# Substitutions in a minibinder against a bacterial anti-sigma factor antagonist

The target is a bacterial anti-sigma factor antagonist.

Target sequence: MKIEKTSENGLEIINVSGTLDLQHVPEFKQQVSGLLKNGQANIVFDLENLEFIDSAGLEALLSTLVTARKIGGFVALAGVKKTVARVFEITHMDKAFEIFSDANEAIEKLARR

Starting binder: MIFDWKELIKTTDKKELKKIFRAFMKAFRKEAKENGYPSRGFGNESDEYIDRIIDLLKELYKN

A model of the two together, with the target as the first chain:
């Protein structure tokens, strides 16, 4: 798992590459918690390079969404690949998240908020 | 019928919500195996993990 963070237009763009699973969730939560504690709660997860997610990864994303909303922010997902997208679709979690085709679309749409 | 966690958590007890979520995880595992996708861990989630996911959904839609 690789995490790269950038900021654009008041949004935190978090690129997650490889796998987001039980083994990697502690590191994921640590890095995201740092942003949330600093009040940087408007988050776009760019998942275009995410190849696998398990239920621990799904829980971690949902936990981030709940925490961000409690402090007035939001979480959106972008670039979800076909097989990872099926996880969201089959579990009906795609309705819990705003999902965009790519990070540029998410930035464009969410910057108008 | 359109499935929606937001509506279901208001009308369904936690035990049944957990069964439904577990059924979805098993459905993904089946699809993944049929199509050659990675599926490790799906359908075998600990009860504690499913508890946490349901509690998070309840918190998300609390208002």
């Amino acid at each position: 798992m690789k995490i790269e963070k950038t900021s654009e237009n008041g949004l935190e763009i978090i690129n997650v590459s490889g796998t987001l699973d039980l083994q990697h969730v502690p590191e994921f939560k640590q890095q995201v918690s740092g942003l949330l504690k600093n009040g940087q709660a408007n988050i776009v997860f760019d998942l275009e390079n995410l190849e696998f997610i398990d239920s621990a990864g799904l829980e971690a994303l949902l936990s981030t969404l709940v925490t961000a909303r409690k402090i007035g922010g939001f979480v959106a997902l972008a670039g979800v690949k076909k097989t990872v997208a099926r996880v969201f679709e089959i579990t009906h979690m795609d309705k819990a998240f705003e999902i965009f085709s790519d990070a540029n679309e998410a930035i464009e749409k969410l910057a108008r908020r | 019928m359109i499935f929606d966690w937001k509506e279901l958590i208001k009308t369904t007890d936690k035990k049944e919500l957990k069964k439904i979520f577990r059924a979805f995880m098993k459905a993904f595992r089946k699809e993944a195996k049929e199509n050659g996708y990675p599926s490790r861990g799906f359908g075998n989630e600990s009860d504690e993990y499913i508890d946490r996911i349901i509690d998070l959904l309840k918190e998300l839609y609390k208002n």

All structures and binding changes here are computational predictions, unconfirmed by measurement.

## F24S/E31L

Both substitutions are in the binder's second helix. Phe24 lies against the target's Ile90, Thr91 and His92, while Glu31 touches Ile90 and forms a salt bridge with the target's Arg86.

This variant scores below the starting design, which remains the reference. Ser24 no longer reaches His92, and Leu31 keeps the Ile90 contact but has no charge to offer Arg86. Losing either the nonpolar ring or the ion pair could be responsible.

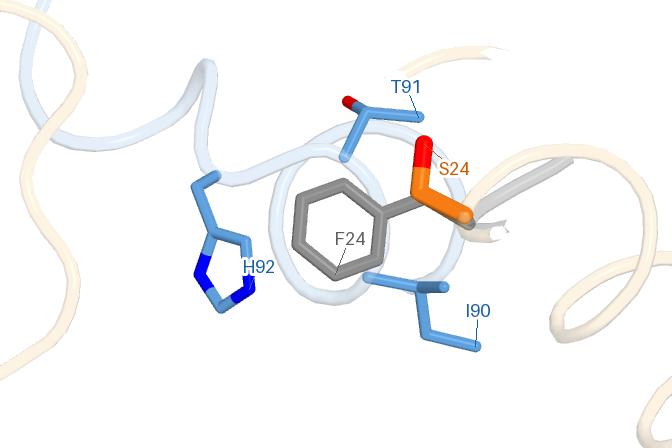
F24S beside the target's Ile90, Thr91 and His92, with the old side chain in gray, the new one in orange and target residues in blue. In every panel, a dashed line is a polar contact in that particular model; a bond that most other predictions lack is treated as absent in the text.

## F24L

Here the binder's Phe24, which covers the target's Ile90, Thr91 and His92, becomes leucine.

The calculation puts the variant level with the reference, so it is not kept. Leu24 gives up Ile90 but holds on to Thr91 and His92. A sizable nonpolar side chain seems sufficient, even without a ring.

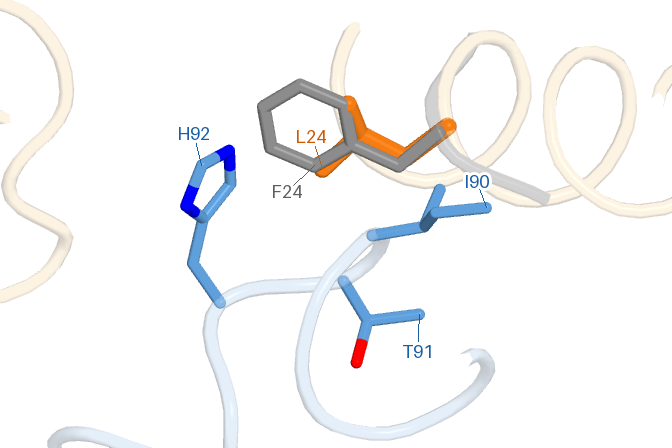
F24L with the target's Ile90, Thr91 and His92.

## F3M/E31L

Phe3, in the binder's N-terminal loop, rests on the target's His92, and its backbone hydrogen-bonds to the target's Lys95. It becomes methionine, while Glu31, the partner of the target's Arg86, becomes leucine.

By the model, the pair is less likely to bind. Met3 still meets His92, but both the Lys95 hydrogen bond and the Arg86 salt bridge disappear. Both variants containing E31L have lost ground, which casts suspicion on the missing acid without isolating it.

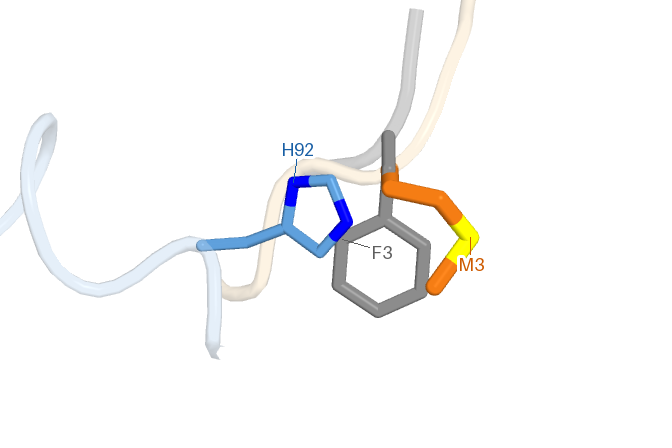
F3M next to the target's His92.

## W5F/I20V

Trp5, in the binder's first helix, touches the target's His92 and hydrogen-bonds to the backbone of Thr91. Binder Ile20, in the second helix, has no consistent contact with the target.

The variant scores about the same as the reference and is set aside. Phe5 lacks the indole NH needed for that hydrogen bond and lies against the target's His92 and Lys95, while Val20 stays out of the interface. Binder Phe3 also loses its bond to Lys95, so neither hydrogen bond looks essential.

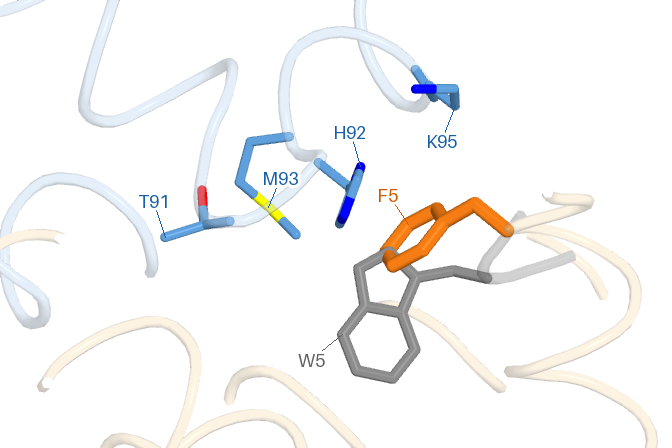
W5F among the target's Thr91, His92, Met93 and Lys95.

## I53M

The binder's Ile53, in its third helix, contacts the target's Glu59.

Methionine here is neither favored nor disfavored by the calculation, and the reference stands. The longer, flexible side chain adds the target's Leu58, Leu62 and Met93, a chemically suitable set of nonpolar neighbors. Other contacts shift too, with binder Met25 leaving the target's Thr91 for Leu58. Reaching more of the target does not automatically improve a prediction.

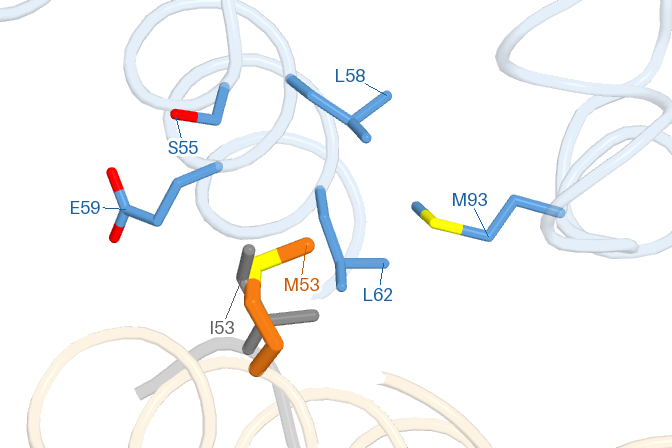
I53M with the target's Ser55, Leu58, Glu59, Leu62 and Met93.

## F24T/Y37L

This variant replaces the binder's Phe24, over the target's Ile90, Thr91 and His92, and Tyr37, a binder loop residue that leans on the target's Thr83.

It scores below the reference. Thr24 retains only Thr91, and Leu37 hardly reaches Thr83. Both side chains have shrunk and cover less of the target, so the cost could come from either. Like serine, threonine at 24 is small and polar and loses the His92 contact that leucine preserves.

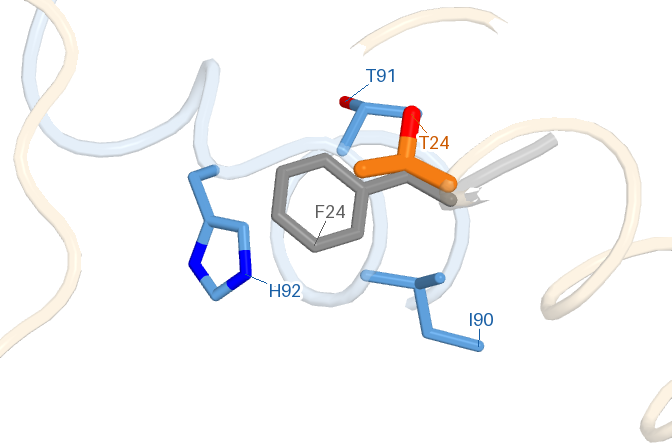
F24T facing the target's Ile90, Thr91 and His92.

## F28M

Phe28, in the binder's second helix, sits against the target's Arg86, Val87 and Ile90.

The model finds the methionine variant about as likely to bind as the reference, and it is not adopted. Met28 leaves Arg86 but keeps Val87 and Ile90, which suggests that covering these nonpolar residues matters more than aromaticity. In the nearby binder loop, Gly41 gains hydrogen bonding to the target's Ser55 while Arg40 loses its salt bridge to the target's Asp21.

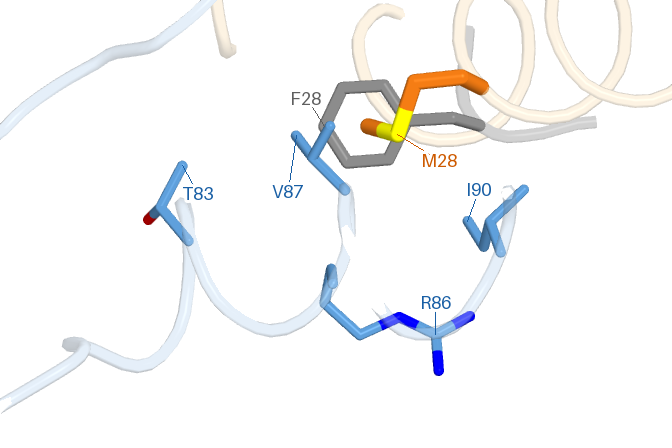
F28M near the target's Thr83, Arg86, Val87 and Ile90.

## F3K

Lysine replaces the binder's Phe3, which contacts the target's His92 and bonds through its backbone to Lys95.

The score is essentially unchanged, as is the reference. Lys3 only grazes His92, and the hydrogen bond is gone. Position 3 apparently contributes little, making E31L the likelier cause of the drop with F3M/E31L.

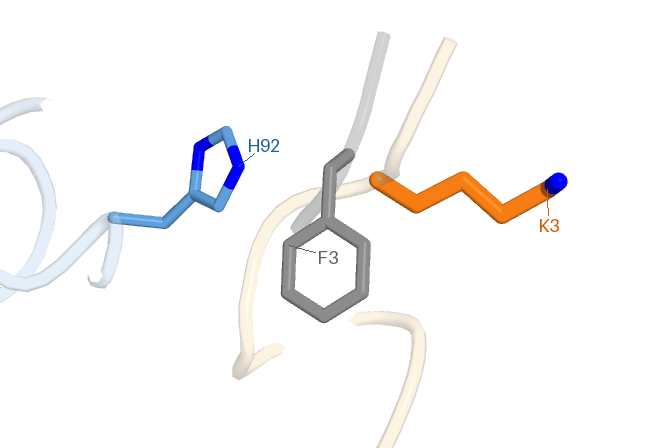
F3K beside the target's His92.

## E31R

This substitution reverses the charge of the binder's Glu31, which pairs with the target's Arg86 and touches Ile90.

The calculation disfavors it. Arg31 forms no salt bridge and has little contact with Ile90, while binder Tyr37 moves from the target's Thr83 to Arg86. Trading an attractive charge pair for two nearby positive charges is the likely problem. As a single substitution, this is direct support for an acid at 31.

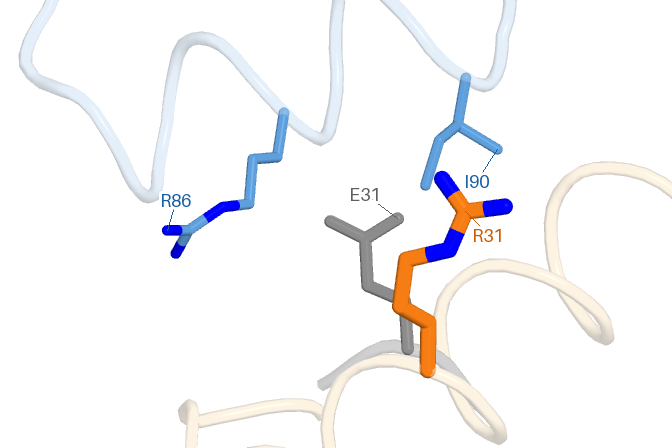
E31R with the target's Arg86 and Ile90.

## F24L/S39A

Leucine again replaces the binder's Phe24 over the target's Ile90, Thr91 and His92. Ser39, a binder loop residue that just brushes the target's Phe52, becomes alanine.

The pair scores on a par with the reference and is not carried forward. Leu24 keeps Thr91 and His92, and Ala39 is as marginal a contact as serine was. The hydroxyl at 39 appears dispensable.

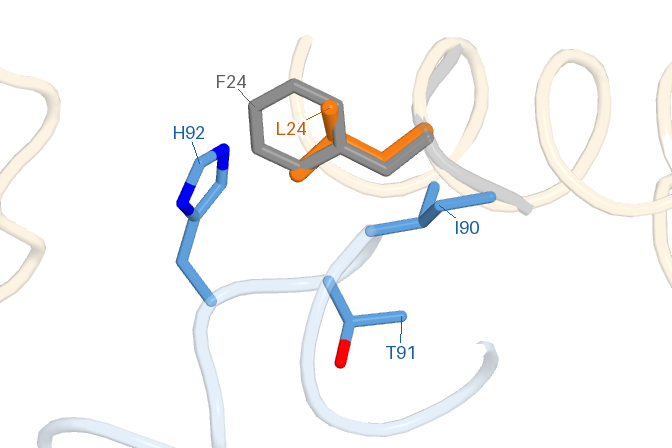
F24L, from the F24L/S39A variant, with the target's Ile90, Thr91 and His92.

## W5F

The binder's Trp5, which touches the target's His92 and bonds to the Thr91 backbone, now becomes phenylalanine on its own.

By the model, binding is no more or less likely, so tryptophan stays. Phe5 again meets the target's His92 and Lys95, and the hydrogen bonds from binder positions 3 and 5 are lost. The match with W5F/I20V suggests that I20V does little.

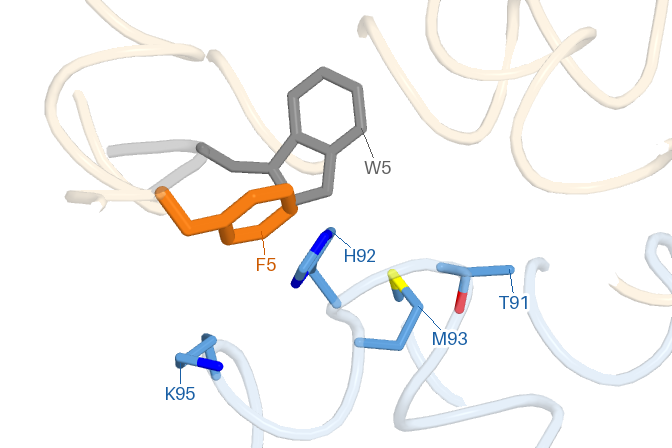
W5F with the target's Thr91, His92, Met93 and Lys95.

## R52D

Arg52, in the binder's third helix, forms a salt bridge with the target's Glu59.

With aspartate there, the variant is less likely to bind, by the model. The binder adopts a different pose, in which Asp52 touches the target's Val66 and pairs with Lys70. Repulsion from the target's Glu59 may destabilize the original arrangement. The new salt bridge belongs to a less favored pose, so it should not be read as a gain.

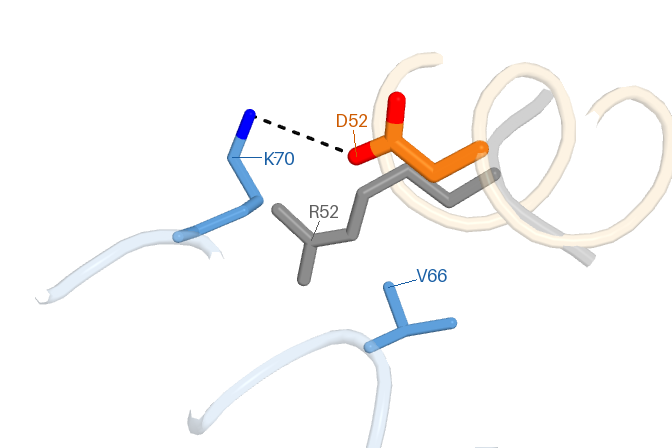
R52D with the target's Val66 and Lys70, the old binder laid onto the new pose.

## D13T/F24L

Asp13 sits in a binder loop with no lasting target contact. It becomes threonine, alongside leucine in place of Phe24, the neighbor of the target's Ile90, Thr91 and His92.

The calculation has no real preference, and the starting design remains the reference. Thr13 stays clear of the target, and Leu24 once more contacts Thr91 and His92. Removing a charge away from the interface seems to matter little here.

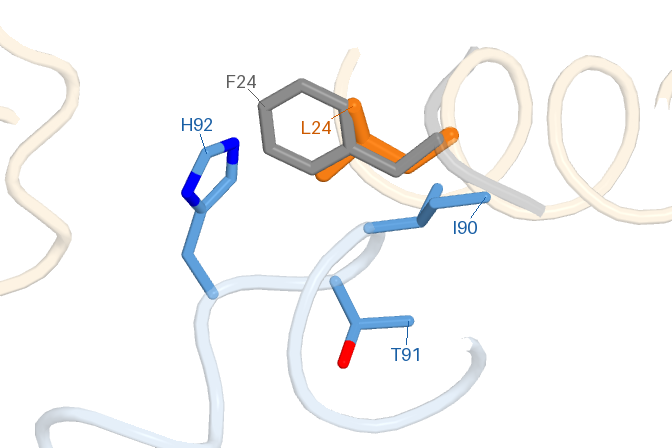
F24L, from the D13T/F24L variant, with the target's Ile90, Thr91 and His92.

## E31D/Y49P

The binder's Glu31, which pairs with the target's Arg86 and touches Ile90, is shortened to aspartate. Tyr49, in the binder's third helix, lies against the target's Leu22, Ala56 and Glu59 and becomes proline.

This variant scores above the reference and replaces it. Asp31 preserves both of its contacts, while Pro49 sits against the target's Ser55 and Ala56. Binder Phe42 gains the target's Leu58 and Thr91, although binder Arg40 loses its salt bridge to Asp21.

Proline often disrupts helices, but here its compact, rigid ring may let the neighboring loop settle differently against the target. Neither substitution is tested alone, so the credit belongs to the pair.

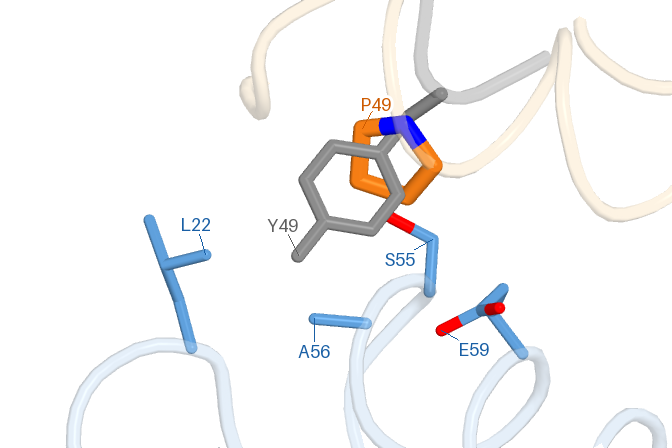
Y49P with the target's Leu22, Ser55, Ala56 and Glu59.

## F21L

In the new reference, Phe21 of the binder's second helix contacts the target's Thr91 and Met93.

Leucine scores about even with it and is not retained. Leu21 makes only glancing contact with those two residues, while binder Trp5 picks up Met93. Close contact from position 21 seems unnecessary, at least with a nonpolar replacement.

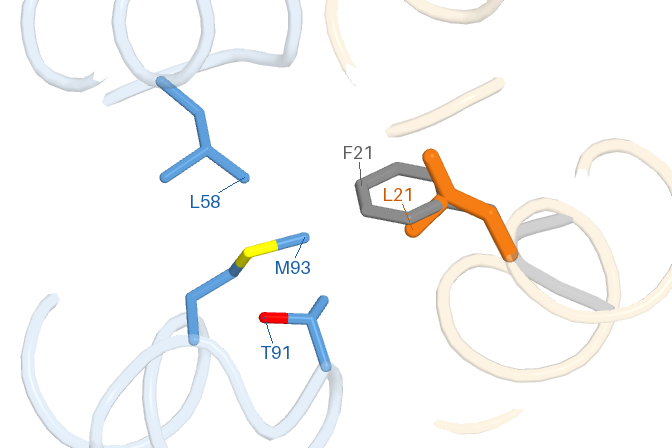
F21L near the target's Leu58, Thr91 and Met93.

## W5L

Leucine replaces the binder's Trp5, which still touches the target's His92 and hydrogen-bonds to the Thr91 backbone.

The variant is favored by the calculation and becomes the reference, carrying E31D/Y49P with it. Leu5 moves to the target's Lys95 and Ala96. Binder Met25 gains the target's Ser55 and Thr91, and binder Pro38 regains Phe52, while Phe21 draws back from the target.

Phenylalanine also gave up the hydrogen bond and reached Lys95 without any benefit, though in the earlier reference. The smaller aliphatic side chain may simply fit better beside Ala96 and let the rest of the binder adjust.

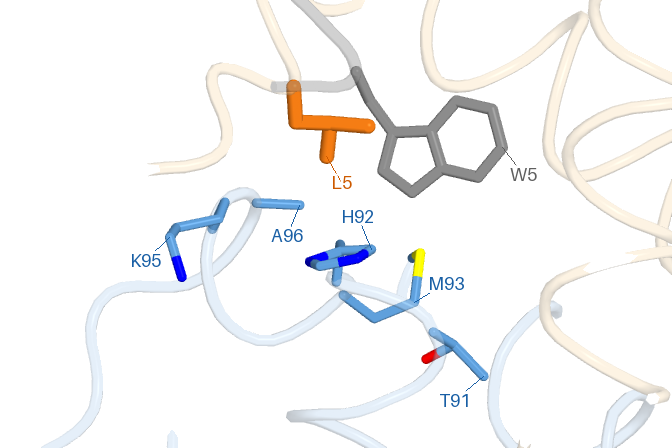
W5L with the target's Thr91, His92, Met93, Lys95 and Ala96.

## F21H

The binder's Phe21, now only lightly in contact with the target's Thr91 and Met93, becomes histidine.

By the model, this variant is far less likely to bind. His21 has no stable target contact, and binder Met25 and Gly41 both lose the target's Ser55. These changes hardly explain so large a drop. Since leucine was tolerated earlier, one possibility is that position 21 supports the binder's own hydrophobic packing, where a polar ring fits poorly.

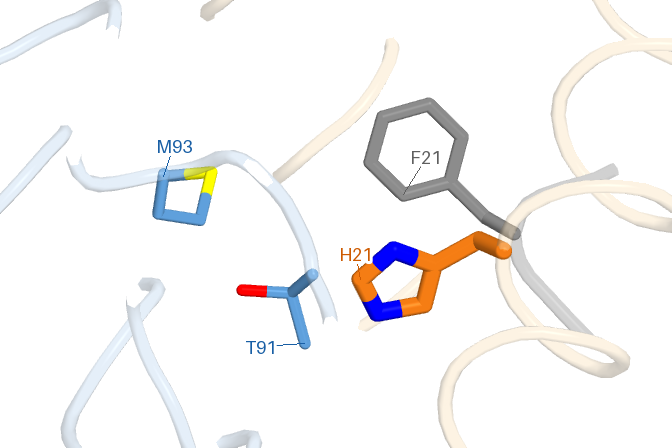
F21H near the target's Thr91 and Met93.

## F42Y

Phe42, in the loop before the binder's third helix, nestles against the target's Ile53, Asp54, Ser55 and Val87.

Tyrosine scores below the reference. Tyr42 hydrogen-bonds to the backbone of the target's Ile53 and gains Phe52 but leaves Ser55. Binder Met25 and Pro38 also lose target contacts. The added hydroxyl may need more room than the site offers, or cost more to strip of water than its hydrogen bond repays.

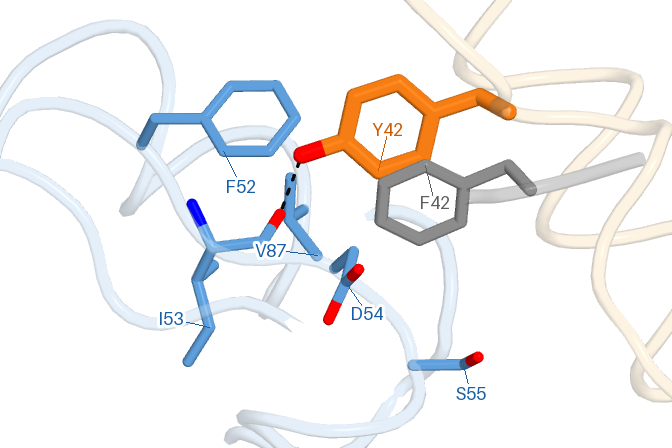
F42Y with the target's Phe52, Ile53, Asp54, Ser55 and Val87.

## F42W/L60A

Tryptophan replaces the binder's Phe42 against the target's Ile53, Asp54, Ser55 and Val87. Alanine replaces Leu60, which extends from the binder's third helix to the target's Leu65, Val66 and Arg69.

The calculation disfavors the combination. Trp42 keeps those neighbors, adds the target's Leu58 and bonds to the backbone of the target's Ile53, whereas Ala60 scarcely reaches its three partners. Lost hydrophobic contact at 60 and extra bulk at 42 are both plausible causes, and this variant cannot separate them.

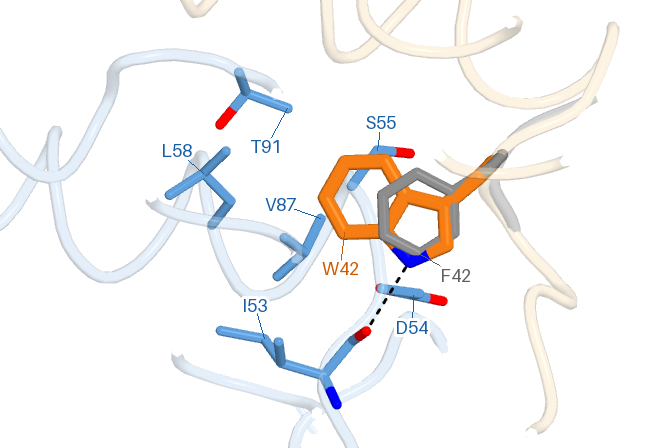
F42W with the target's Ile53, Asp54, Ser55, Leu58, Val87 and Thr91.

## What the target wants from a binder

The best design is W5L/E31D/Y49P. It scores far above the starting binder, and its interface is predicted with confidence.

Final binder: MIFDLKELIKTTDKKELKKIFRAFMKAFRKDAKENGYPSRGFGNESDEPIDRIIDLLKELYKN

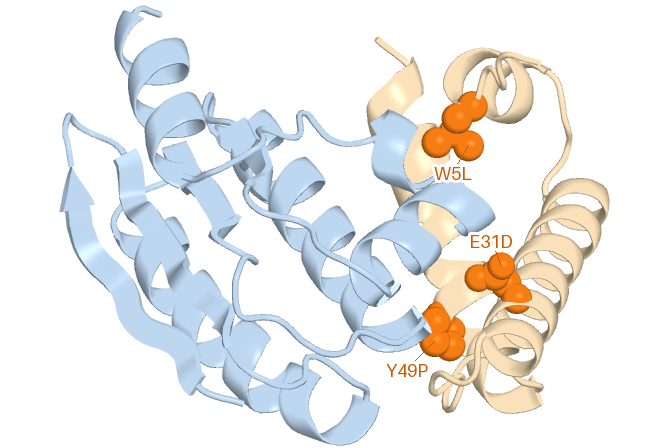
The final complex, with the target in pale blue, the binder in pale orange and the side chains that differ from the start as orange spheres.

The predictions favor sizable nonpolar side chains over the target's surface from Val87 to His92. Phenylalanine or leucine serves at binder position 24, and phenylalanine or methionine at 28. Position 31 should be acidic to meet the target's Arg86, and leucine suits position 5, beside the target's Lys95 and Ala96.

Near the target's Ile53 to Ala56, the model prefers phenylalanine at binder position 42 and, together with Asp31, proline at 49. The binder's third helix lays Ile53, Leu56, Leu57 and Leu60 along the target's helix from Glu59 to Arg69, and binder Glu59 pairs with the target's Lys70. Most of those positions are not tested individually.

The calculation argues most strongly against histidine at binder position 21, which seems to need a nonpolar residue despite its slight target contact. It also disfavors arginine at 31, aspartate at 52 and tyrosine at 42. Small polar residues at 24, leucine at 31 or 37, tryptophan at 42 and alanine at 60 are suspect too, though each appears only in a double substitution.